Q: The target is a pyridoxamine 5'-phosphate oxidase Alr4036 family FMN-binding domain-containing protein from Morchella.

Target sequence, possibly a single domain: MVHSHFPADPEWKVLLQDQLVKQPVNFFQLATVAEASVPHVRTLTLKGFLGETSYSKKSQIPEESRNPSARSDVFFITSNAQQTKFKDLAFSNQVEAVFWIAPAGTQWRIRGHAVVIGGKGELEATGRKELHRHLTTSDPSWSWEKELQKIYDGLDAKSRESFGESEEISEDFRLLVVVPEHIEADMLKPEEKKLHWAVEAEVASKV

Starting nanobody, numbered sequentially: QVQLQESGGGLVQPGGSLRLSCAASGTFARLLYLGWYRQAPGKERELVASILLSSGISYAESVEGRFTISRDNVKNTLYLQMNSLKPEDTAMYYCRDILKDSWGQGTQVTVSS

Co-folded model of the target and the binder:
């Protein structure tokens, strides 16, 4: 099976995805830290896990629907560069996402950092390099350009009108990618359970 | 659907031990929240032990310290190691996929001298 080419999903992702499939759209709140340590928070729509290209349910990808060419444990939303949350991220990349999954009676708290894709220059190059380390792909032709184009093409017509009619990706198009570092699930059903995961960074292995 | 089948019950003396097994057919990797329940004659079915994923383990107070739940994803099997058995542990024991509400047929445990 194609599953044997990828490492197994971490337990937190397995449980979260099992819960996400119970909702047609998955909203979450994302807290950012602005200048002077001021907190900001807003509701965002989950678009999926980076590299996993079946977006038929918009907020999650069932295992049998996954594109076998890539997998990751980082999740993202799409947005416009003009949104104020990107000003916050220029001061601090620290974020926390909160999901409330009502059918599962579960609150998720996912703390980590954000990486923004869609810009230019050294910051973009650094972000692409970091996120590539979180991807596992069986497709030797995989590229950021192809992936961004797939995501952009999957936007609904109204969202695409915000960026213009061209098939070319707008200069204002952004991915905001959350890289989890600490994950907590507080399940109320069928009984109270509290689960914790710490995600180990692989960046320091060469030092 | 996953089918669950218990085994390992039997007659044992007080203070003895038994190990229950629950074999799952189908896709065991998708069994996220599993449990052992028991029902003594004339009583309601009660949770004995549960395991969420690999580490979210809970026990009923009456069995804590004596019973151990575990799972083996290679063999597609859920286990209940029961030590220091008491006559009060006499019951039909069932395994359950808690999230899907699927039950096995049960295995009888009888603790008697």
């Amino acid at each position: 099976m194609v599953h044997s080419h990828f490492p197994a999903d971490p337990e937190w992702k397995v449980l979260l995805q099992d819960q996400l499939v119970k909702q047609p759209v998955n909203f979450f709140q994302l807290a950012t830290v602005a200048e002077a340590s001021v907190p900001h928070v807003r509701t965002l729509t989950l678009k999926g896990f980076l590299g996993e290209t079946s977006y038929s349910k918009k907020s999650q990808i069932p295992e049998e629907s996954r594109n076998p060419s890539a997998r990751s444990d980082v999740f993202f939303i799409t947005s416009n560069a003009q949104q104020t949350k990107f000003k916050d991220l220029a001061f601090s990349n620290q974020v926390e996402a909160v999901f409330w999954i009502a059918p599962a009676g579960t609150q998720w708290r996912i703390r980590g950092h954000a990486v923004v894709i869609g810009g230019k220059g050294e910051l973009e190059a650094t972000g692409r390099k970091e996120l590539h380390r979180h991807l596992t792909t069986s497709d030797p032709s995989w590229s950021w350009e192809k992936e961004l184009q797939k995501i952009y093409d999957g936007l609904d017509a109204k969202s695409r009108e915000s960026f213009g009619e061209s098939e070319e990706i707008s200069e204002d198009f952004r991915l905001l990618v959350v890289v989890p570092e600490h994950i907590e699930a507080d399940m109320l059903k069928p009984e109270e359970k509290k689960l914790h995961w710490a995600v180990e960074a692989e960046v320091a292995s060469k030092v | 659907q996953v089918q669950l089948q218990e085994s390992g019950g039997g007659l044992v003396q007080p203070g003895g031990s038994l190990r229950l097994s629950c074999a799952a057919s189908g896709t065991f990797a998708r069994l996220l929240y599993l449990g052992w329940y028991r029902q003594a004659p004339g009583k309601e079915r009660e949770l004995v032990a549960s395991i969420l994923l690999s580490s979210g383990i809970s026990y009923a107070e009456s069995v804590e310290g004596r019973f151990t739940i575990s799972r083996d994803n290679v063999k597609n099997t859920l286990y209940l190691q029961m030590n220091s058995l008491k006559p009060e542990d006499t019951a039909m024991y069932y395994c359950r996929d808690i999230l899907k509400d699927s039950w096995g047929q049960g295995t009888q445990v009888t603790v008697s001298s």

A: All structures and binding effects here are computed, and however plausible, none has been measured.

Q: What does S58G do in the nanobody's CDR2?

A: It brings a predicted loss. Ser58 hydrogen-bonds to target Lys193, and with glycine no reliable binding pose emerges. Losing the hydroxyl and loosening the backbone could both contribute. The starting design remains the baseline.

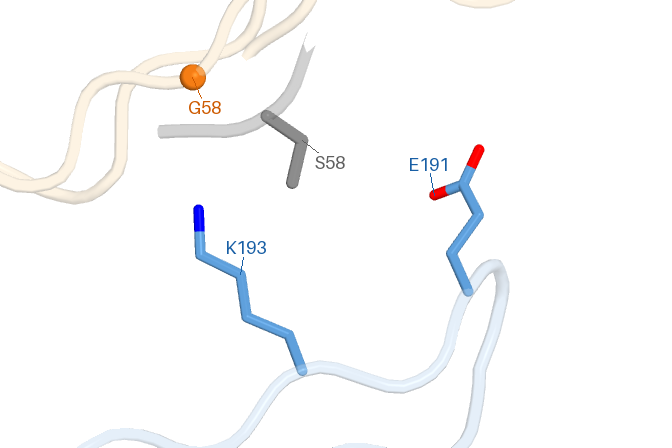
S58G near target Glu191 and Lys193, with the old side chain gray, the new one orange and target residues blue. Each close-up shows one of several predicted models, with close polar atoms joined by dashes; some don't hold up in repeat predictions, and the text doesn't count them.

Q: And L53E, in the same loop?

A: The modelled interface deteriorates, so the baseline stays. Leu53 rests against target Glu11 and Leu15, whereas the variant cannot be placed with confidence. A carboxylate probably suits neither the acidic neighbor nor the hydrophobic one.

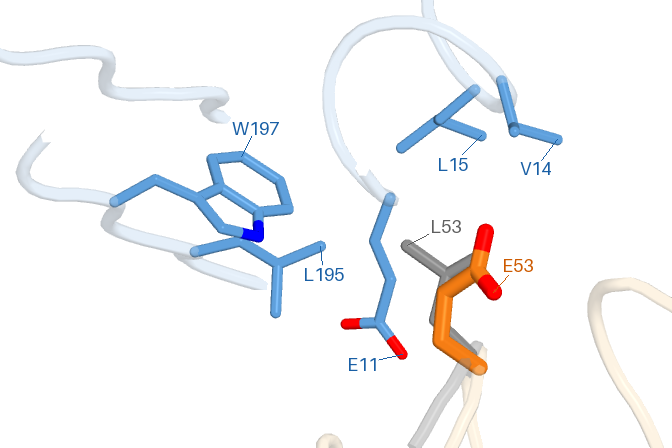
L53E laid onto the baseline pose, near target Glu11, Val14 and Leu15.

Q: How do A29S in CDR1, S54R and G56N in CDR2, and K100R in CDR3 fare together?

A: The combination is computed to be unfavorable and is dropped. In the baseline, Ser54 hydrogen-bonds to target Glu11 through both backbone and side chain, and the Gly56 backbone bonds to target Lys193. Ala29 and Lys100 have no steady contact. The variant's pose is uncertain, perhaps because those bonds are disturbed, but no single substitution can be blamed.

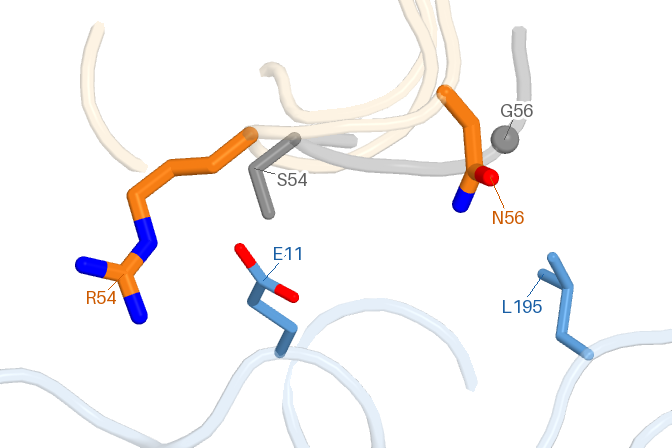
G56N and S54R near target Glu11 and Leu195.

Q: What about S50D in CDR2?

A: This is a predicted gain. The hydrogen bond from Ser50 to target Lys193 becomes a salt bridge, as the short, negative aspartate complements the lysine's positive charge. The variant becomes the baseline.

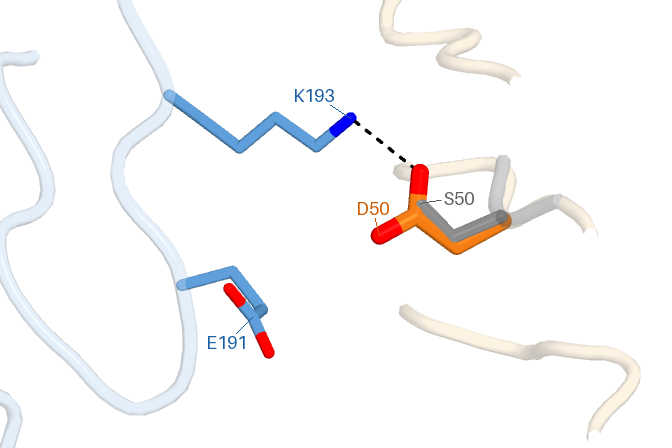
S50D near target Glu191 and Lys193.

Q: What happens with L53I in CDR2?

A: It is computed to be unfavorable, and Leu53 stays. Isoleucine still touches target Glu11 but trades Leu15 for Val14, while the binder's Ser55 gains a hydrogen bond to Glu11. Since both side chains are hydrophobic, shape seems to matter: branching nearer the backbone may spoil the fit against Leu15.

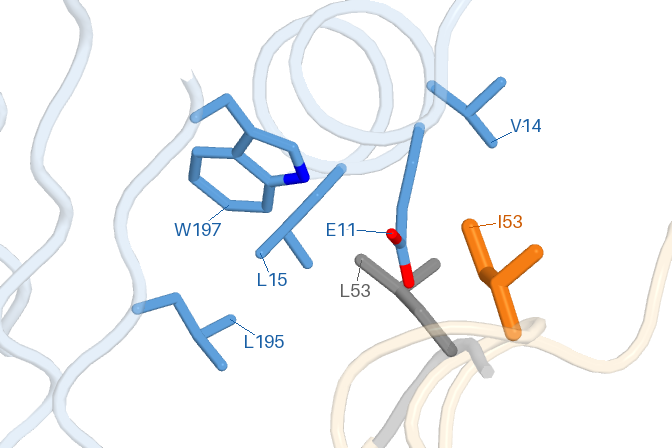
L53I near target Glu11, Val14 and Leu15.

Q: How about I98M with L99I, both in CDR3?

A: The modelled interface improves greatly, and both enter the baseline. Met98 lies against target Pro190, as Ile98 does. Position 99 only grazes the target, at Asp18 and Pro190 before and at Asp18 and Lys22 after. Flexible methionine may fit the proline ring better, but the contacts hardly explain so large a change, and neither substitution is isolated.

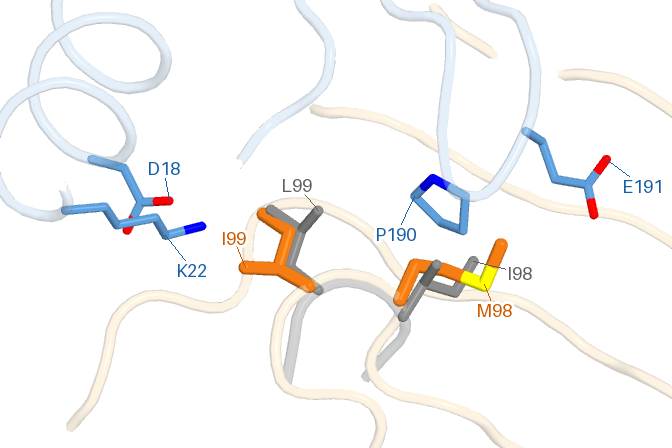
I98M and L99I near target Asp18, Lys22 and Pro190.

Q: What comes of F28L in CDR1, L52V and G56F in CDR2, and K100R in CDR3?

A: Together they give a predicted gain and are carried forward. Phe56 gives up glycine's backbone bond to target Lys193 but packs against target Leu195 and Trp197, a surface well suited to an aromatic ring. The smaller Val52 keeps target Lys193 and Leu195 while losing Leu15 and Met187, and the binder's Arg96 now reaches target Pro190. Positions 28 and 100 make no steady contact either way. Phe56 is a plausible contributor, though the credit belongs to the set.

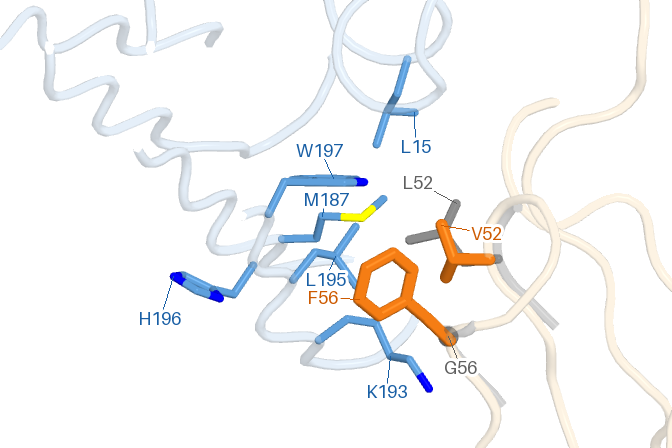
L52V and G56F near target Lys193, Leu195 and Trp197.

Q: And L32F with Y33I in CDR1?

A: The predicted loss is large, so neither is kept. Leu32 sits against target Val14, Leu15 and Asp18, and phenylalanine misses Leu15. Tyr33 spans target Met187, Pro190 and Lys193, but isoleucine reaches only Met187. The binder's Arg96 also leaves Pro190. Thinner packing on both the target's helix and its loop is a likely cause.

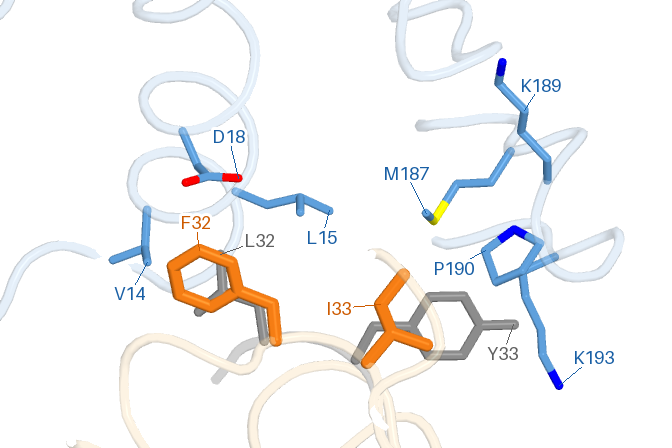
L32F and Y33I near target Leu15, Met187, Pro190 and Lys193.

Q: What about R30H and L32K in CDR1, L53Y in CDR2 and R96Y in CDR3?

A: The modelled interface deteriorates sharply, leaving the baseline unchanged. There, Arg30 forms a salt bridge with target Glu11, Leu32 and Leu53 both contact target Leu15, and Arg96 touches target Pro190. The variant has no dependable pose. Mostly neutral histidine would weaken the bridge, and lysine would put charge by a hydrophobic patch, but these are inferences.

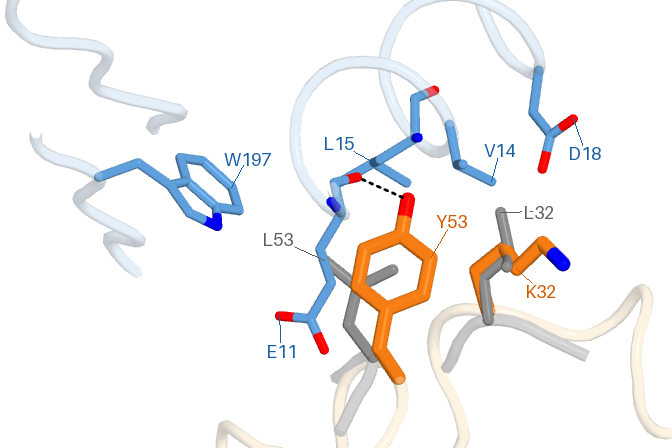
L53Y and L32K near target Glu11, Val14, Leu15 and Asp18.

Q: How do L32R and Y33L in CDR1 combine with D50F and S54A in CDR2?

A: They are computed to be strongly unfavorable and are discarded. No convincing pose is found. Phenylalanine cannot replace Asp50's salt bridge to target Lys193, nor alanine Ser54's side-chain bond to target Glu11. The packing of the binder's Leu32 and Tyr33 is probably disturbed too.

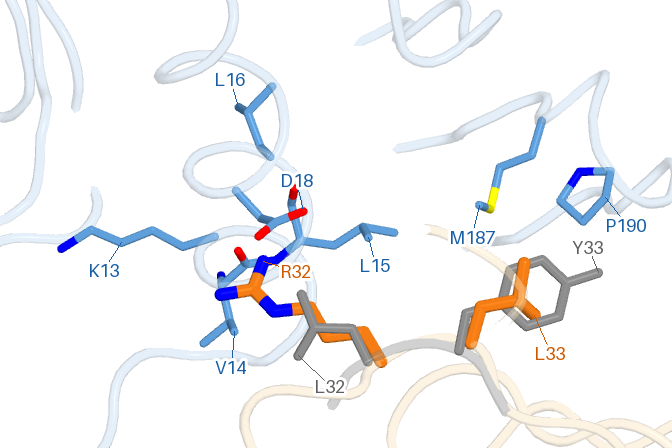
L32R and Y33L laid onto the baseline pose, near target Leu15, Asp18, Met187 and Pro190.

Q: What is the effect of R30K and Y33H in CDR1, S54K in CDR2 and I99T in CDR3?

A: A large predicted loss, so the baseline holds. Lys30 loses the salt bridge to target Glu11, and Lys54 merely brushes that residue where serine makes hydrogen bonds. Positive charge alone is apparently not enough there. His33 keeps only target Met187, while Thr99 stays as peripheral as isoleucine. Elsewhere, the binder's Leu47 and Asp50 replace its Arg96 on target Pro190, and Val52 shifts from target Leu195 to Leu15.

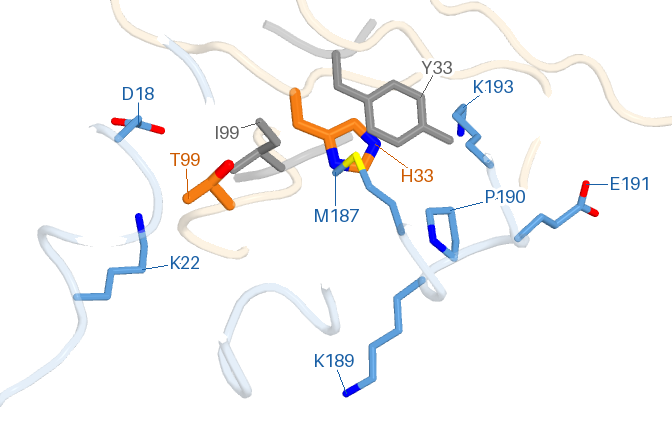
Y33H and I99T near target Asp18, Lys22, Met187 and Pro190.

Q: And R30Q and Y33H in CDR1, with D50N in CDR2 and R96K in CDR3?

A: This set is computed to be highly unfavorable and is left behind. Its placement is uncertain. Neutral amides remove the charges that pair with target Glu11 and Lys193, a plausible cause, although both Tyr33 and Arg96, the binder's contacts with target Pro190 here, also change.

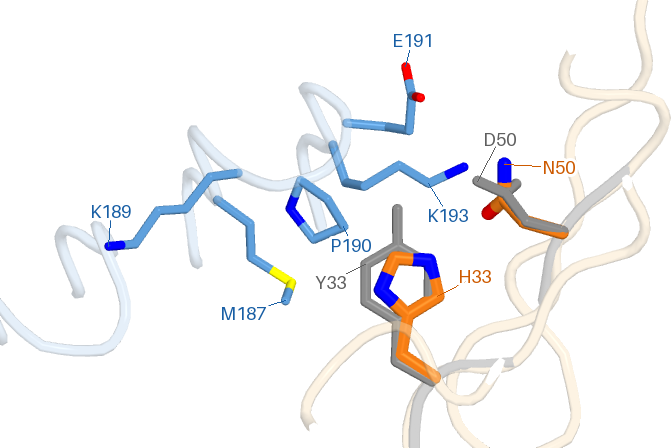
Y33H and D50N laid onto the baseline pose, near target Met187, Pro190 and Lys193.

Q: How about L53K and F56L in CDR2, with M98F and I99F in CDR3?

A: The modelled interface deteriorates markedly, and none is adopted. In the baseline, Leu53 and Phe56 both meet target Trp197, Met98 lies on target Pro190, and Ile99 skims target Asp18 and Lys22. The variant gives no trustworthy pose. A charge and a smaller side chain may weaken the CDR2 packing, while two new rings may crowd CDR3.

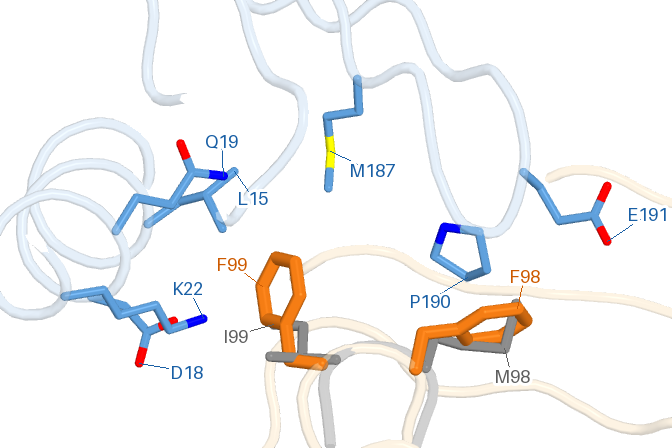
I99F and M98F laid onto the baseline pose, near target Asp18, Lys22 and Pro190.

Q: What do R30K and L32I in CDR1 do alongside F56I and S58E in CDR2?

A: They bring a large predicted loss, and the baseline stands. Glu58 turns a hydrogen bond to target Lys193 into a salt bridge, but Lys30 again loses target Glu11. Ile32 retains only target Asp18, and Ile56 keeps target Trp197 while trading Leu195 for Glu11. The binder's Val52 also loses Leu195, and its Leu53 moves from target Leu15 to Val14. One new charge pair apparently cannot offset all this.

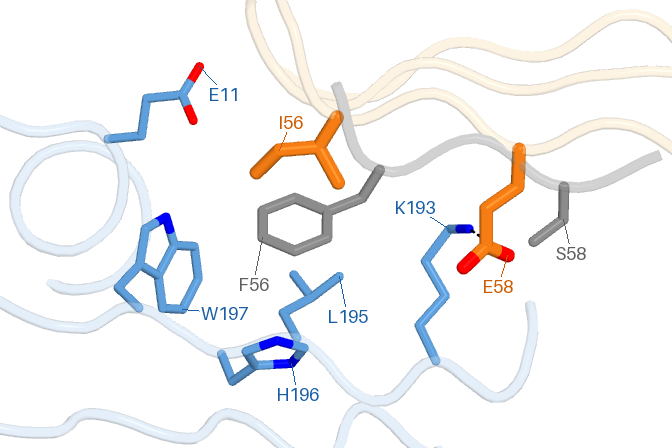
F56I and S58E near target Glu11, Lys193, Leu195 and Trp197.

Q: And L32Y in CDR1 with F56W in CDR2?

A: The pair is computed to be very unfavorable and is not kept. Tyr32 adds a hydrogen bond to target Asp18 but loses Val14. Trp56 retains target Leu195 and Trp197 and adds His196. The contacts do not readily explain the result, though the larger rings may strain the fit.

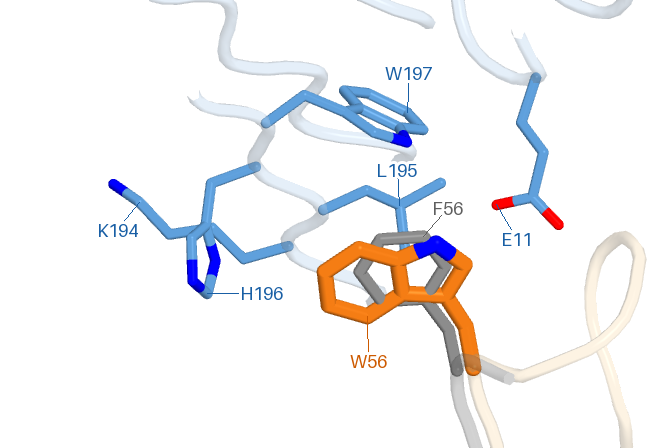
F56W near target Leu195, His196 and Trp197.

Q: Which design is best overall?

A: The one carrying F28L, S50D, L52V, G56F, I98M, L99I and K100R. It has a confidently modelled interface and a large predicted gain over the start.

Final sequence: QVQLQESGGGLVQPGGSLRLSCAASGTLARLLYLGWYRQAPGKERELVADIVLSSFISYAESVEGRFTISRDNVKNTLYLQMNSLKPEDTAMYYCRDMIRDSWGQGTQVTVSS

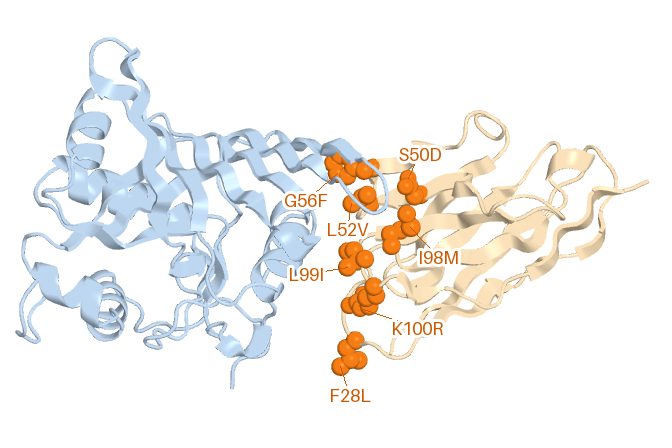
The final complex, with the target pale blue, the binder pale orange and side chains that differ from the start as orange spheres.

Q: What does this target want from a binder?

A: The predictions favor specific polar partners for its charged residues. Target Lys193 takes an acidic Asp50 and the hydroxyl of Ser58, while target Glu11 takes Arg30 and the small, hydrogen-bonding Ser54. The framework's Tyr37 and Leu47 meet target Glu191.

They also favor closely fitted packing. Binder leucines at 32 and 53 cover the target helix around Leu15, Val52 and aromatic Phe56 cover the strand around Leu195 and Trp197, and Tyr33, Arg96 and Met98 gather around target Pro190.

They disfavor glycine at binder position 58 and glutamate or isoleucine at 53. With less certainty, since these changes come in groups, they argue against replacing Arg30, Leu32 or Ser54, shrinking Tyr33, neutralizing Asp50, or giving Phe56 a smaller or larger replacement.